# Nanobody variants against an anaphase-promoting complex subunit 2 domain protein

The target was the anaphase-promoting complex subunit 2 C-terminal domain-containing protein from *Haloarcula vallismortis*.

Target sequence: MIDGEQDLQELVVSIVESEDAVAVTAGLISQRMENRHGVEKDRRELREFLDGLVEEDVLEYNHGEYGEYTIPE

Starting nanobody, numbered sequentially along the chain: QVQLVESGGGLVRPGGSLRLSCAASGSIKRILFMGWYRQAPGKQRELVARITSSGRAKYADSVKGRFTISRDNAKNAVYLQMNSLKPEDTAVYYCNALIITPKARTYWGQGTQVTVSS

The predicted pose of the binder on its target:
């Protein structure tokens, strides 16, 4: 919401924006959250959160060989 | 530093109209969405409307058909046209935006008072 969800939204969007060489999958986002920011989140809960961001047009989800998230243009 | 500055609030009779404006200034790489929340005394802050950079808008049910959000990407500005105002719309209205500067951060304006009263 305004507290924890706002912080998580900011973190996730920052991760997606900063990646430049690989597909940004839910797995990569999870790995960056944990390894670079010390944030652990259950993978199922993370996926639900990401689905919400896509529904709200904060992120786009692209089908393909791997599902990946991008910043909408 | 990024700042959001609102304007356009005021006192209006029921059935009247107001137009709120909000402009973002500072070192901005990209603005993902801009929007408006409102908070009446003793109530939780609630989403009123939000618009993406592509122009896709969402509204709270209580304002659909009466309020219109719009955005000028060249000016980094968002507007809320409020028609058919009701006493229940009385609140402080806050501009809100998700902005990348390079990291994504949520910014809030200081708020502008809207009062709808006989």
């Amino acid at each position: 919401m305004i507290d924890g969800e706002q912080d998580l939204q900011e973190l996730v969007v920052s991760i997606v924006e900063s990646e430049d060489a690989v597909a940004v999958t839910a797995g990569l986002i999870s790995q960056r959250m944990e390894n670079r920011h010390g944030v652990e989140k259950d993978r199922r809960e993370l996926r639900e959160f990401l689905d919400g961001l896509v529904e709200e047009d904060v992120l786009e989800y692209n089908h393909g060989e791997y599902g990946e998230y991008t910043i909408p243009e | 530093q990024v700042q959001l500055v609102e304007s356009g609030g005021g006192l209006v009779r029921p059935g009247g109209s107001l137009r709120l404006s909000c402009a973002a200034s500072g070192s901005i790489k990209r603005i993902l969405f801009m929007g408006w929340y409102r908070q009446a005394p003793g109530k939780q802050r609630e989403l009123v409307a939000r618009i993406t950079s592509s122009g896709r808008a969402k509204y709270a049910d209580s304002v659909k058909g009466r309020f219109t959000i719009s955005r000028d990407n060249a000016k980094n500005a968002v507007y809320l046209q409020m028609n058919s105002l009701k006493p229940e719309d009385t609140a402080v209205y806050y501009c809100n935006a998700l902005i990348i500067t390079p990291k994504a951060r949520t910014y809030w304006g200081q708020g502008t008072q809207v009062t709808v009263s006989s």

All structures and binding changes here are computed predictions, not experimental observations.

## K58E and I100L

With K58E and I100L, computed binding stayed about level, and the starting design remained the incumbent, or best so far. In the nanobody's CDR2, Lys58 had formed a salt bridge with target Glu56, which Glu58 only grazed. In CDR3, Leu100 rested against target Glu17 as isoleucine had. That salt bridge therefore looked dispensable.

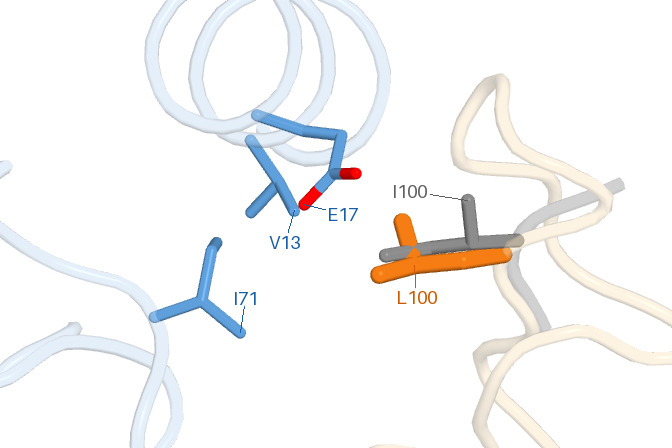
I100L beside target Val13, Glu17 and Ile71, with the old side chain gray, the new one orange and target residues blue. These views use one predicted model apiece and draw its polar contacts as dashes; some don't hold up in repeat predictions, and the text doesn't count them.

## R56N and A104Q

Pairing R56N with A104Q was expected to reduce affinity. Arg56 in CDR2 had made a salt bridge with target Asp57. Ala104 in CDR3 had nestled against the target helix at Glu10 and Val13, with a backbone hydrogen bond to Ser14. The variant could not be placed reliably, so lost charge and added bulk were both possible causes.

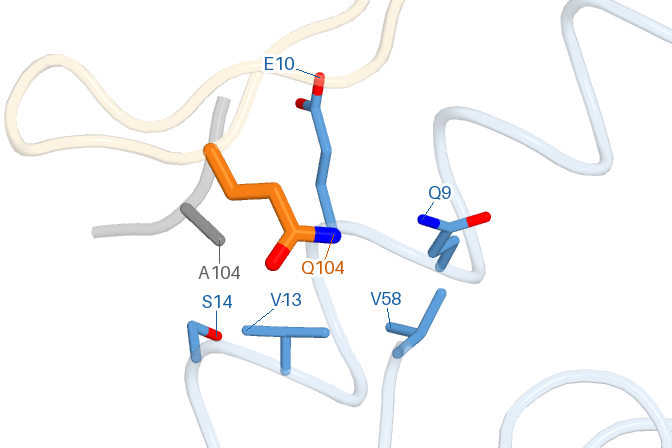
A104Q with target Gln9, Glu10, Val13, Ser14 and Val58.

## L32I and A104L

L32I with A104L sent computed binding down, and the docking was uncertain. Leu32 in CDR1 had touched target Val13, which also lay against the nanobody's Ala104. Isoleucine only rearranges leucine's atoms, whereas leucine is much larger than alanine, so crowding at 104 seemed the likelier explanation.

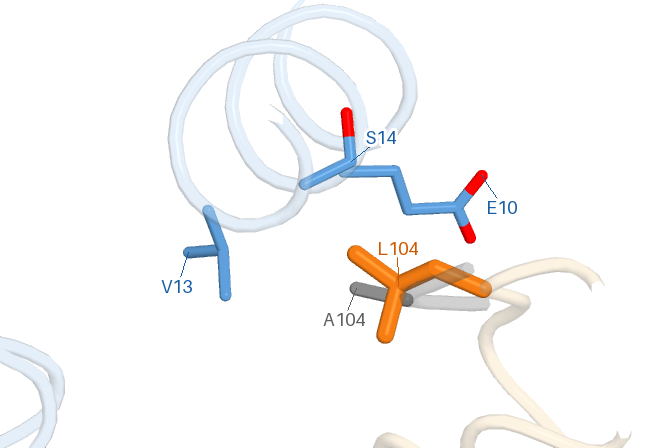
A104L with target Glu10, Val13 and Ser14.

## I100H and A104Y

Computed binding fell with I100H and A104Y. Both put rings into CDR3, where Ile100 had met target Glu17 and Ala104 had sat close to the same helix. No dependable structure emerged, but tyrosine may have been too large to let the loop approach.

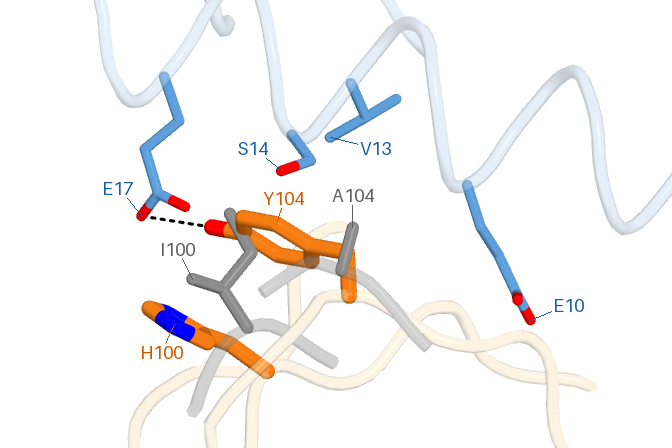
A104Y and I100H with target Glu10, Val13, Ser14 and Glu17.

## L32F and R50E

The variant carrying L32F and R50E was expected to reduce affinity. Phenylalanine added bulk where Leu32 had met target Val13. In CDR2, glutamate replaced the arginine that had paired with target Glu56, plausibly turning attraction into repulsion. The binding geometry was unresolved, and either change could have been responsible.

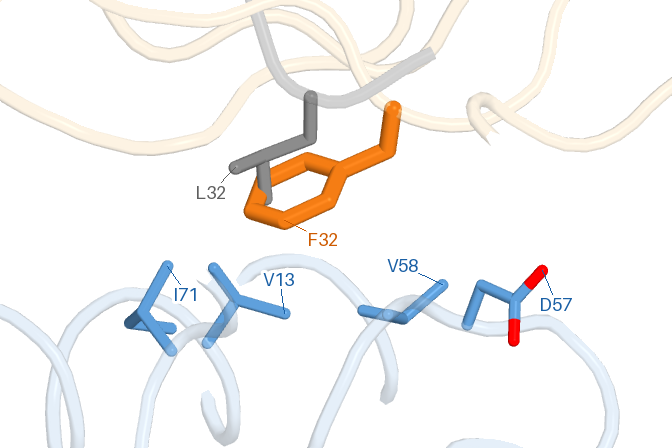
L32F with target Val13, Asp57, Val58 and Ile71.

## A104Q and T106Y

Combining A104Q and T106Y lowered computed binding and left no trustworthy placement. Thr106 in CDR3 had touched target Gln6 and hydrogen-bonded to Glu10 through both backbone and side chain. Enlarging it along with Ala104 may have pushed the loop off the helix.

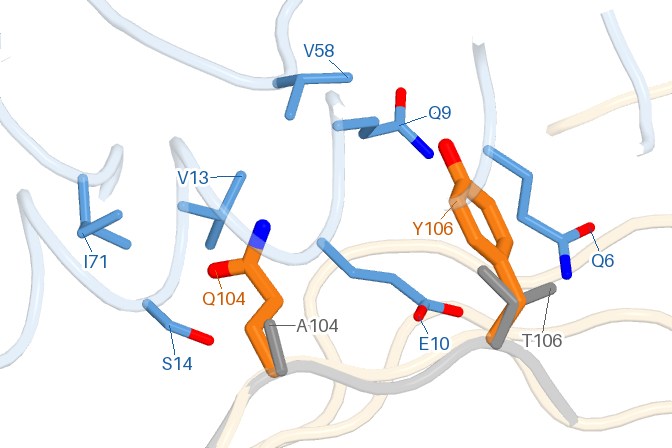
A104Q and T106Y laid onto the earlier design's pose, with target Gln6, Glu10, Val13 and Ser14.

## S54R

S54R left computed binding essentially unchanged. Ser54 in CDR2 had made no consistent contact, while arginine reached Glu60 on a target strand. The new salt bridge was not enough to displace the starting design, perhaps because exposed charges are already well satisfied by water.

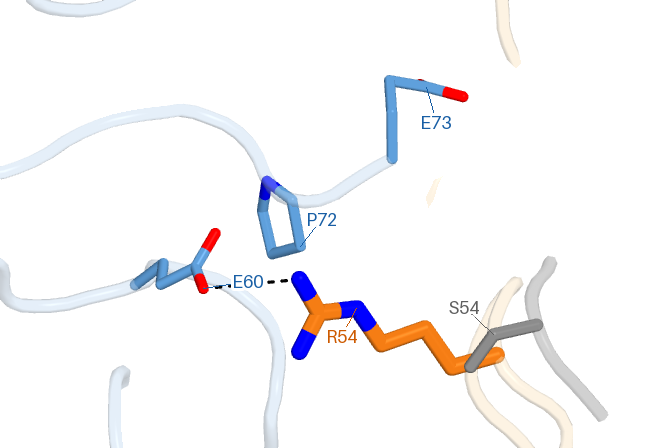
S54R with target Glu60, Pro72 and Glu73.

## L32I and K103I

Together, L32I and K103I raised computed binding, and this variant became the incumbent. Ile32 kept leucine's contact with target Val13 and added Val58, a good hydrophobic match. Position 103 in CDR3 only brushed target Ser14, before and after. Elsewhere, the nanobody's Thr52 and Ser54 gained hydrogen bonds to target Asp57.

Neither change was tested alone, but the result strengthened the suspicion that A104L had spoiled the earlier L32I variant.

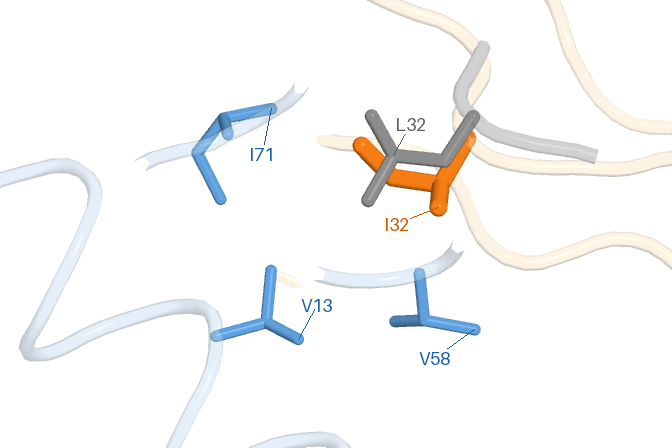
L32I with target Val13, Val58 and Ile71.

## F33L and I100V

F33L and I100V were expected to reduce affinity relative to the new incumbent. Leu33 in CDR1 still touched target Val58, as phenylalanine had, but Val100 lost target Val13 and kept only Glu17. The hydrogen bonds from Thr52 and Ser54 to target Asp57 also disappeared. Shrinking both side chains may have loosened the fit.

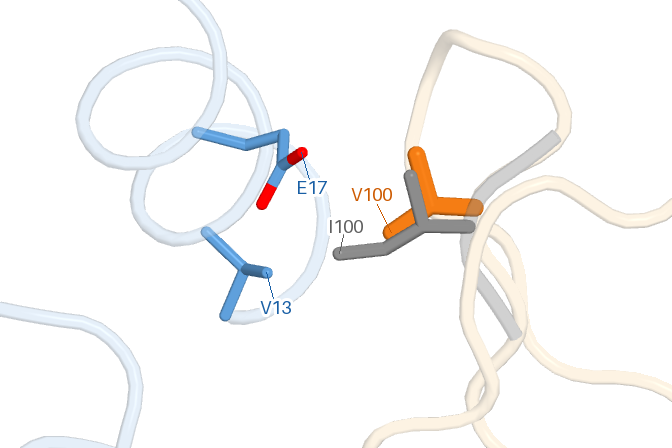
I100V with target Val13 and Glu17.

## S54R on the L32I/K103I background

Computed binding went up when S54R was added to the incumbent, and the change was kept. Serine's hydrogen bond to target Asp57 gave way to arginine salt bridges with Asp57 and Glu60, plus contact with Pro72 and Glu73. The nanobody's Arg30 also gained a salt bridge to target Glu73.

On the starting design, Arg54 had reached only Glu60. The intervening changes may have seated CDR2 where a long, positive side chain could engage more of this acidic patch.

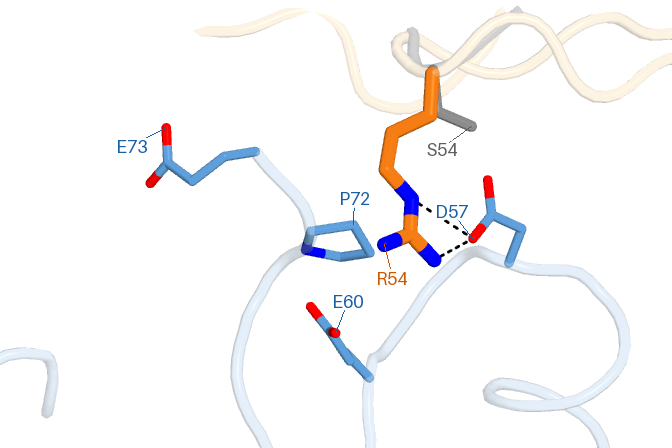
S54R with target Asp57, Glu60, Pro72 and Glu73.

## R30K and R56Q

R30K with R56Q was expected to enhance affinity, making this the next incumbent. In CDR1, Arg30 had formed salt bridges with target Glu17 and Glu73. Lysine gave these up but stayed against Ile71, leaned on Glu73 and hydrogen-bonded to the backbone of Pro72 and Glu73. Gln56 stayed against target Asp57 while losing arginine's hydrogen bond to the Glu55 backbone.

Lysine's compact tip may have suited the target loop's carbonyls, though the gain could not be assigned to either change.

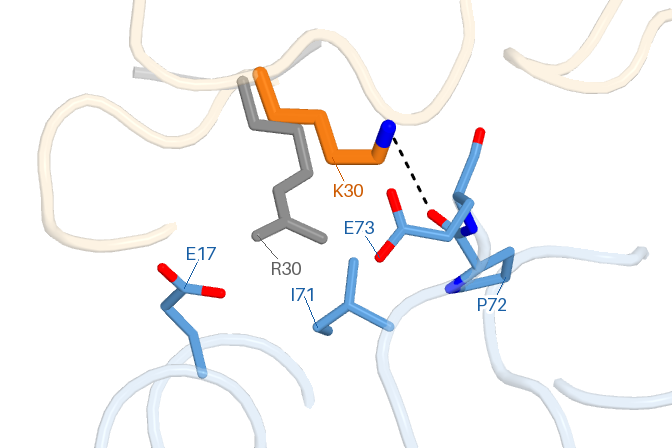
R30K with target Glu17, Ile71, Pro72 and Glu73.

## F33W and L98V

Computed binding dropped sharply with F33W and L98V. Phe33 had lain against target Gln9 and Val58, and Leu98 in CDR3 had also touched Gln9. Tryptophan may have overfilled the space, or valine fallen short, but the predicted complex was too uncertain to tell.

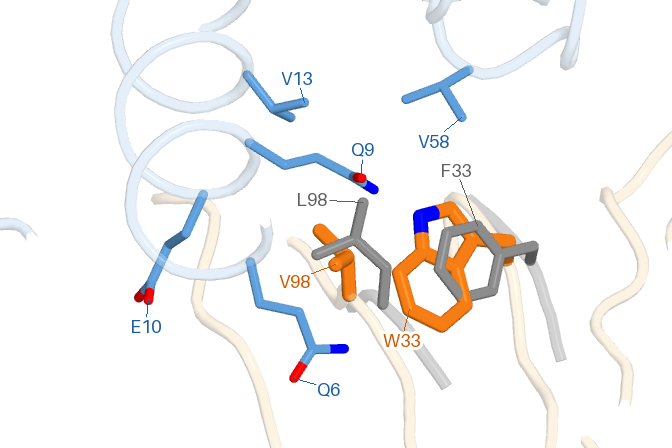
F33W and L98V with target Gln6, Gln9, Glu10, Val13 and Val58.

## F33Y

F33Y made no appreciable difference to computed binding and was not kept. Tyrosine preserved the ring's contacts with target Gln9 and Val58 and added a hydrogen bond to Gln9. That bond may simply have repaid the cost of drawing the hydroxyl out of water.

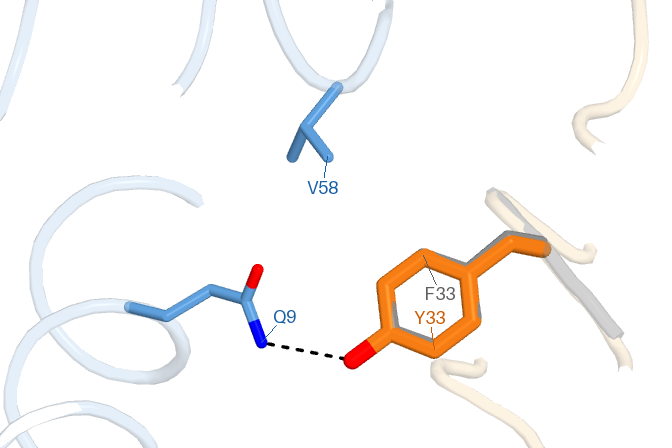
F33Y with target Gln9 and Val58.

## R50F and R105G

R50F and R105G were expected to reduce affinity greatly. Phenylalanine could not reproduce Arg50's salt bridge and scarcely reached target Glu56, while the nanobody's Phe33 lost contact with target Gln9. Position 105 in CDR3 only skimmed target Glu10 either way. The lost bridge was the obvious suspect, although glycine could also have made the loop floppier.

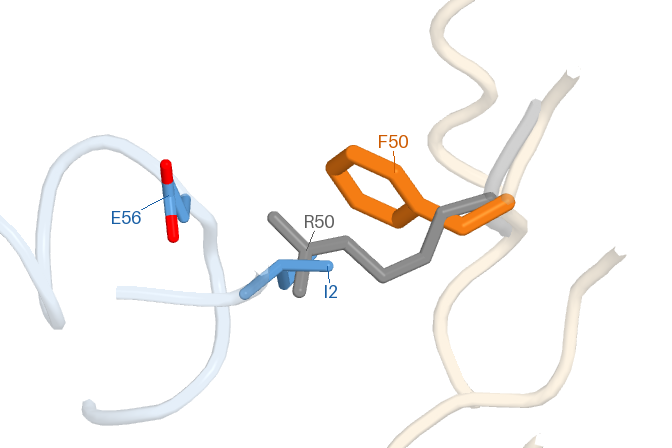
R50F with target Ile2 and Glu56.

## R105K

Computed binding held steady with R105K, so the incumbent stayed. Lysine retained the positive charge and, like arginine, had only marginal contact with target Glu10. Arginine's particular shape seemed unimportant here.

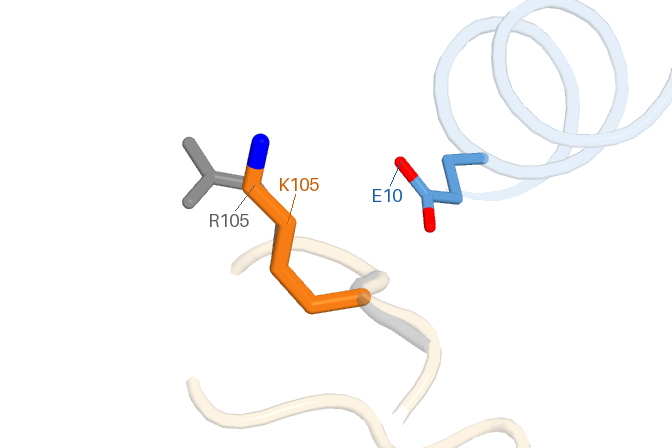
R105K with target Glu10.

## T52H

T52H alone drove computed binding far down. Thr52 had sat against target Asp57 and hydrogen-bonded to it. Histidine still touched Asp57 and added contact with Glu56, but its hydrogen bond went to the Glu56 backbone instead. The site apparently favored a small hydroxyl side chain facing the aspartate over a bulky ring.

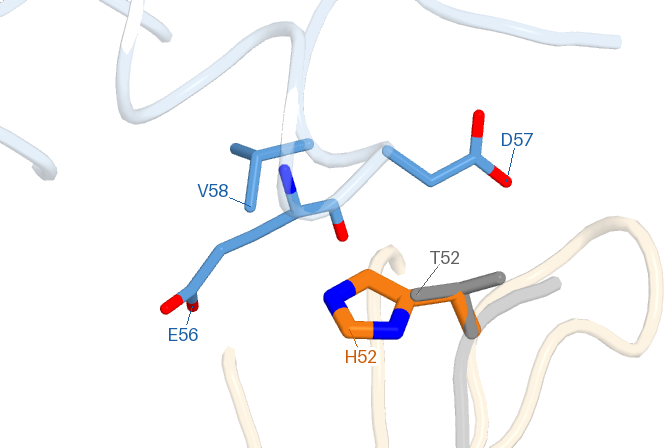
T52H with target Glu56, Asp57 and Val58.

## R50L and A104Y

A large fall in computed binding followed R50L and A104Y, with no credible docking. Leucine removed the charge that had paired with target Glu56, and tyrosine added bulk where alanine had fitted against target Glu10, Val13 and Ser14. Both echoed earlier losses, but their effects could not be separated.

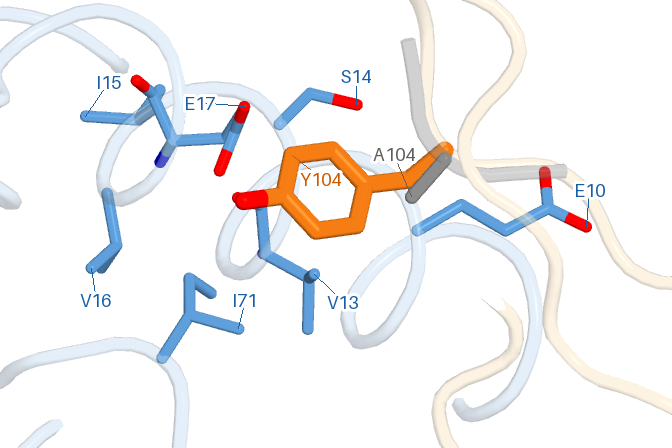
A104Y laid onto the earlier design's pose, with target Glu10, Val13, Ser14 and Glu17.

## What the target wants from a binder

The best design carried R30K, L32I, S54R, R56Q and K103I. It was expected to bind far better than the starting nanobody, with moderate confidence in the modelled interface.

Final sequence: QVQLVESGGGLVRPGGSLRLSCAASGSIKKIIFMGWYRQAPGKQRELVARITSRGQAKYADSVKGRFTISRDNAKNAVYLQMNSLKPEDTAVYYCNALIITPIARTYWGQGTQVTVSS

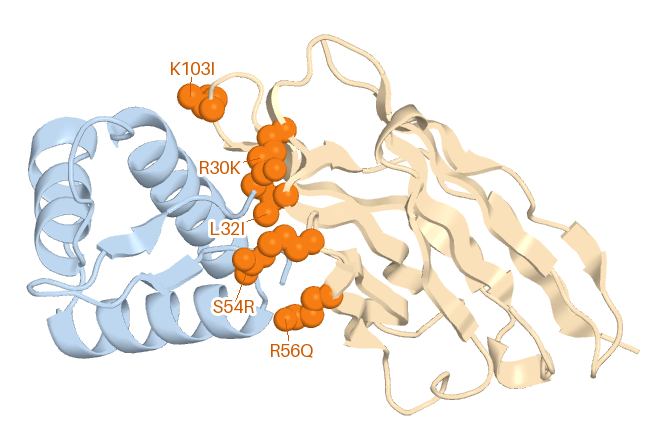
The final complex, with the target pale blue, the nanobody pale orange and changed side chains as orange spheres.

Along the target helix from Gln6 to Glu17, the predictions favor a close-fitting CDR3, with small Ala104, hydrogen-bonding Thr106 and aliphatic Leu98 and Ile100. In CDR1, they favor Ile32 against target Val58, and phenylalanine or tyrosine at 33 against Val58 and Gln9.

The target's acidic surface suits well-placed positive charges: Lys29 at Glu17, Arg50 at Glu56, Arg54 between Asp57 and Glu60, and Lys30 by the Pro72–Glu73 backbone. Target Asp57 also suits the nanobody's small, polar Thr52. Not every charge appeared necessary, since variants without Lys58 or Arg56 held level or improved.

The clearest change to avoid is histidine at 52. The predictions also argue against enlarging Ala104, replacing Arg50, shrinking 33 and 100 together, or pairing tryptophan at 33 with valine at 98, though these warnings all rest on paired changes.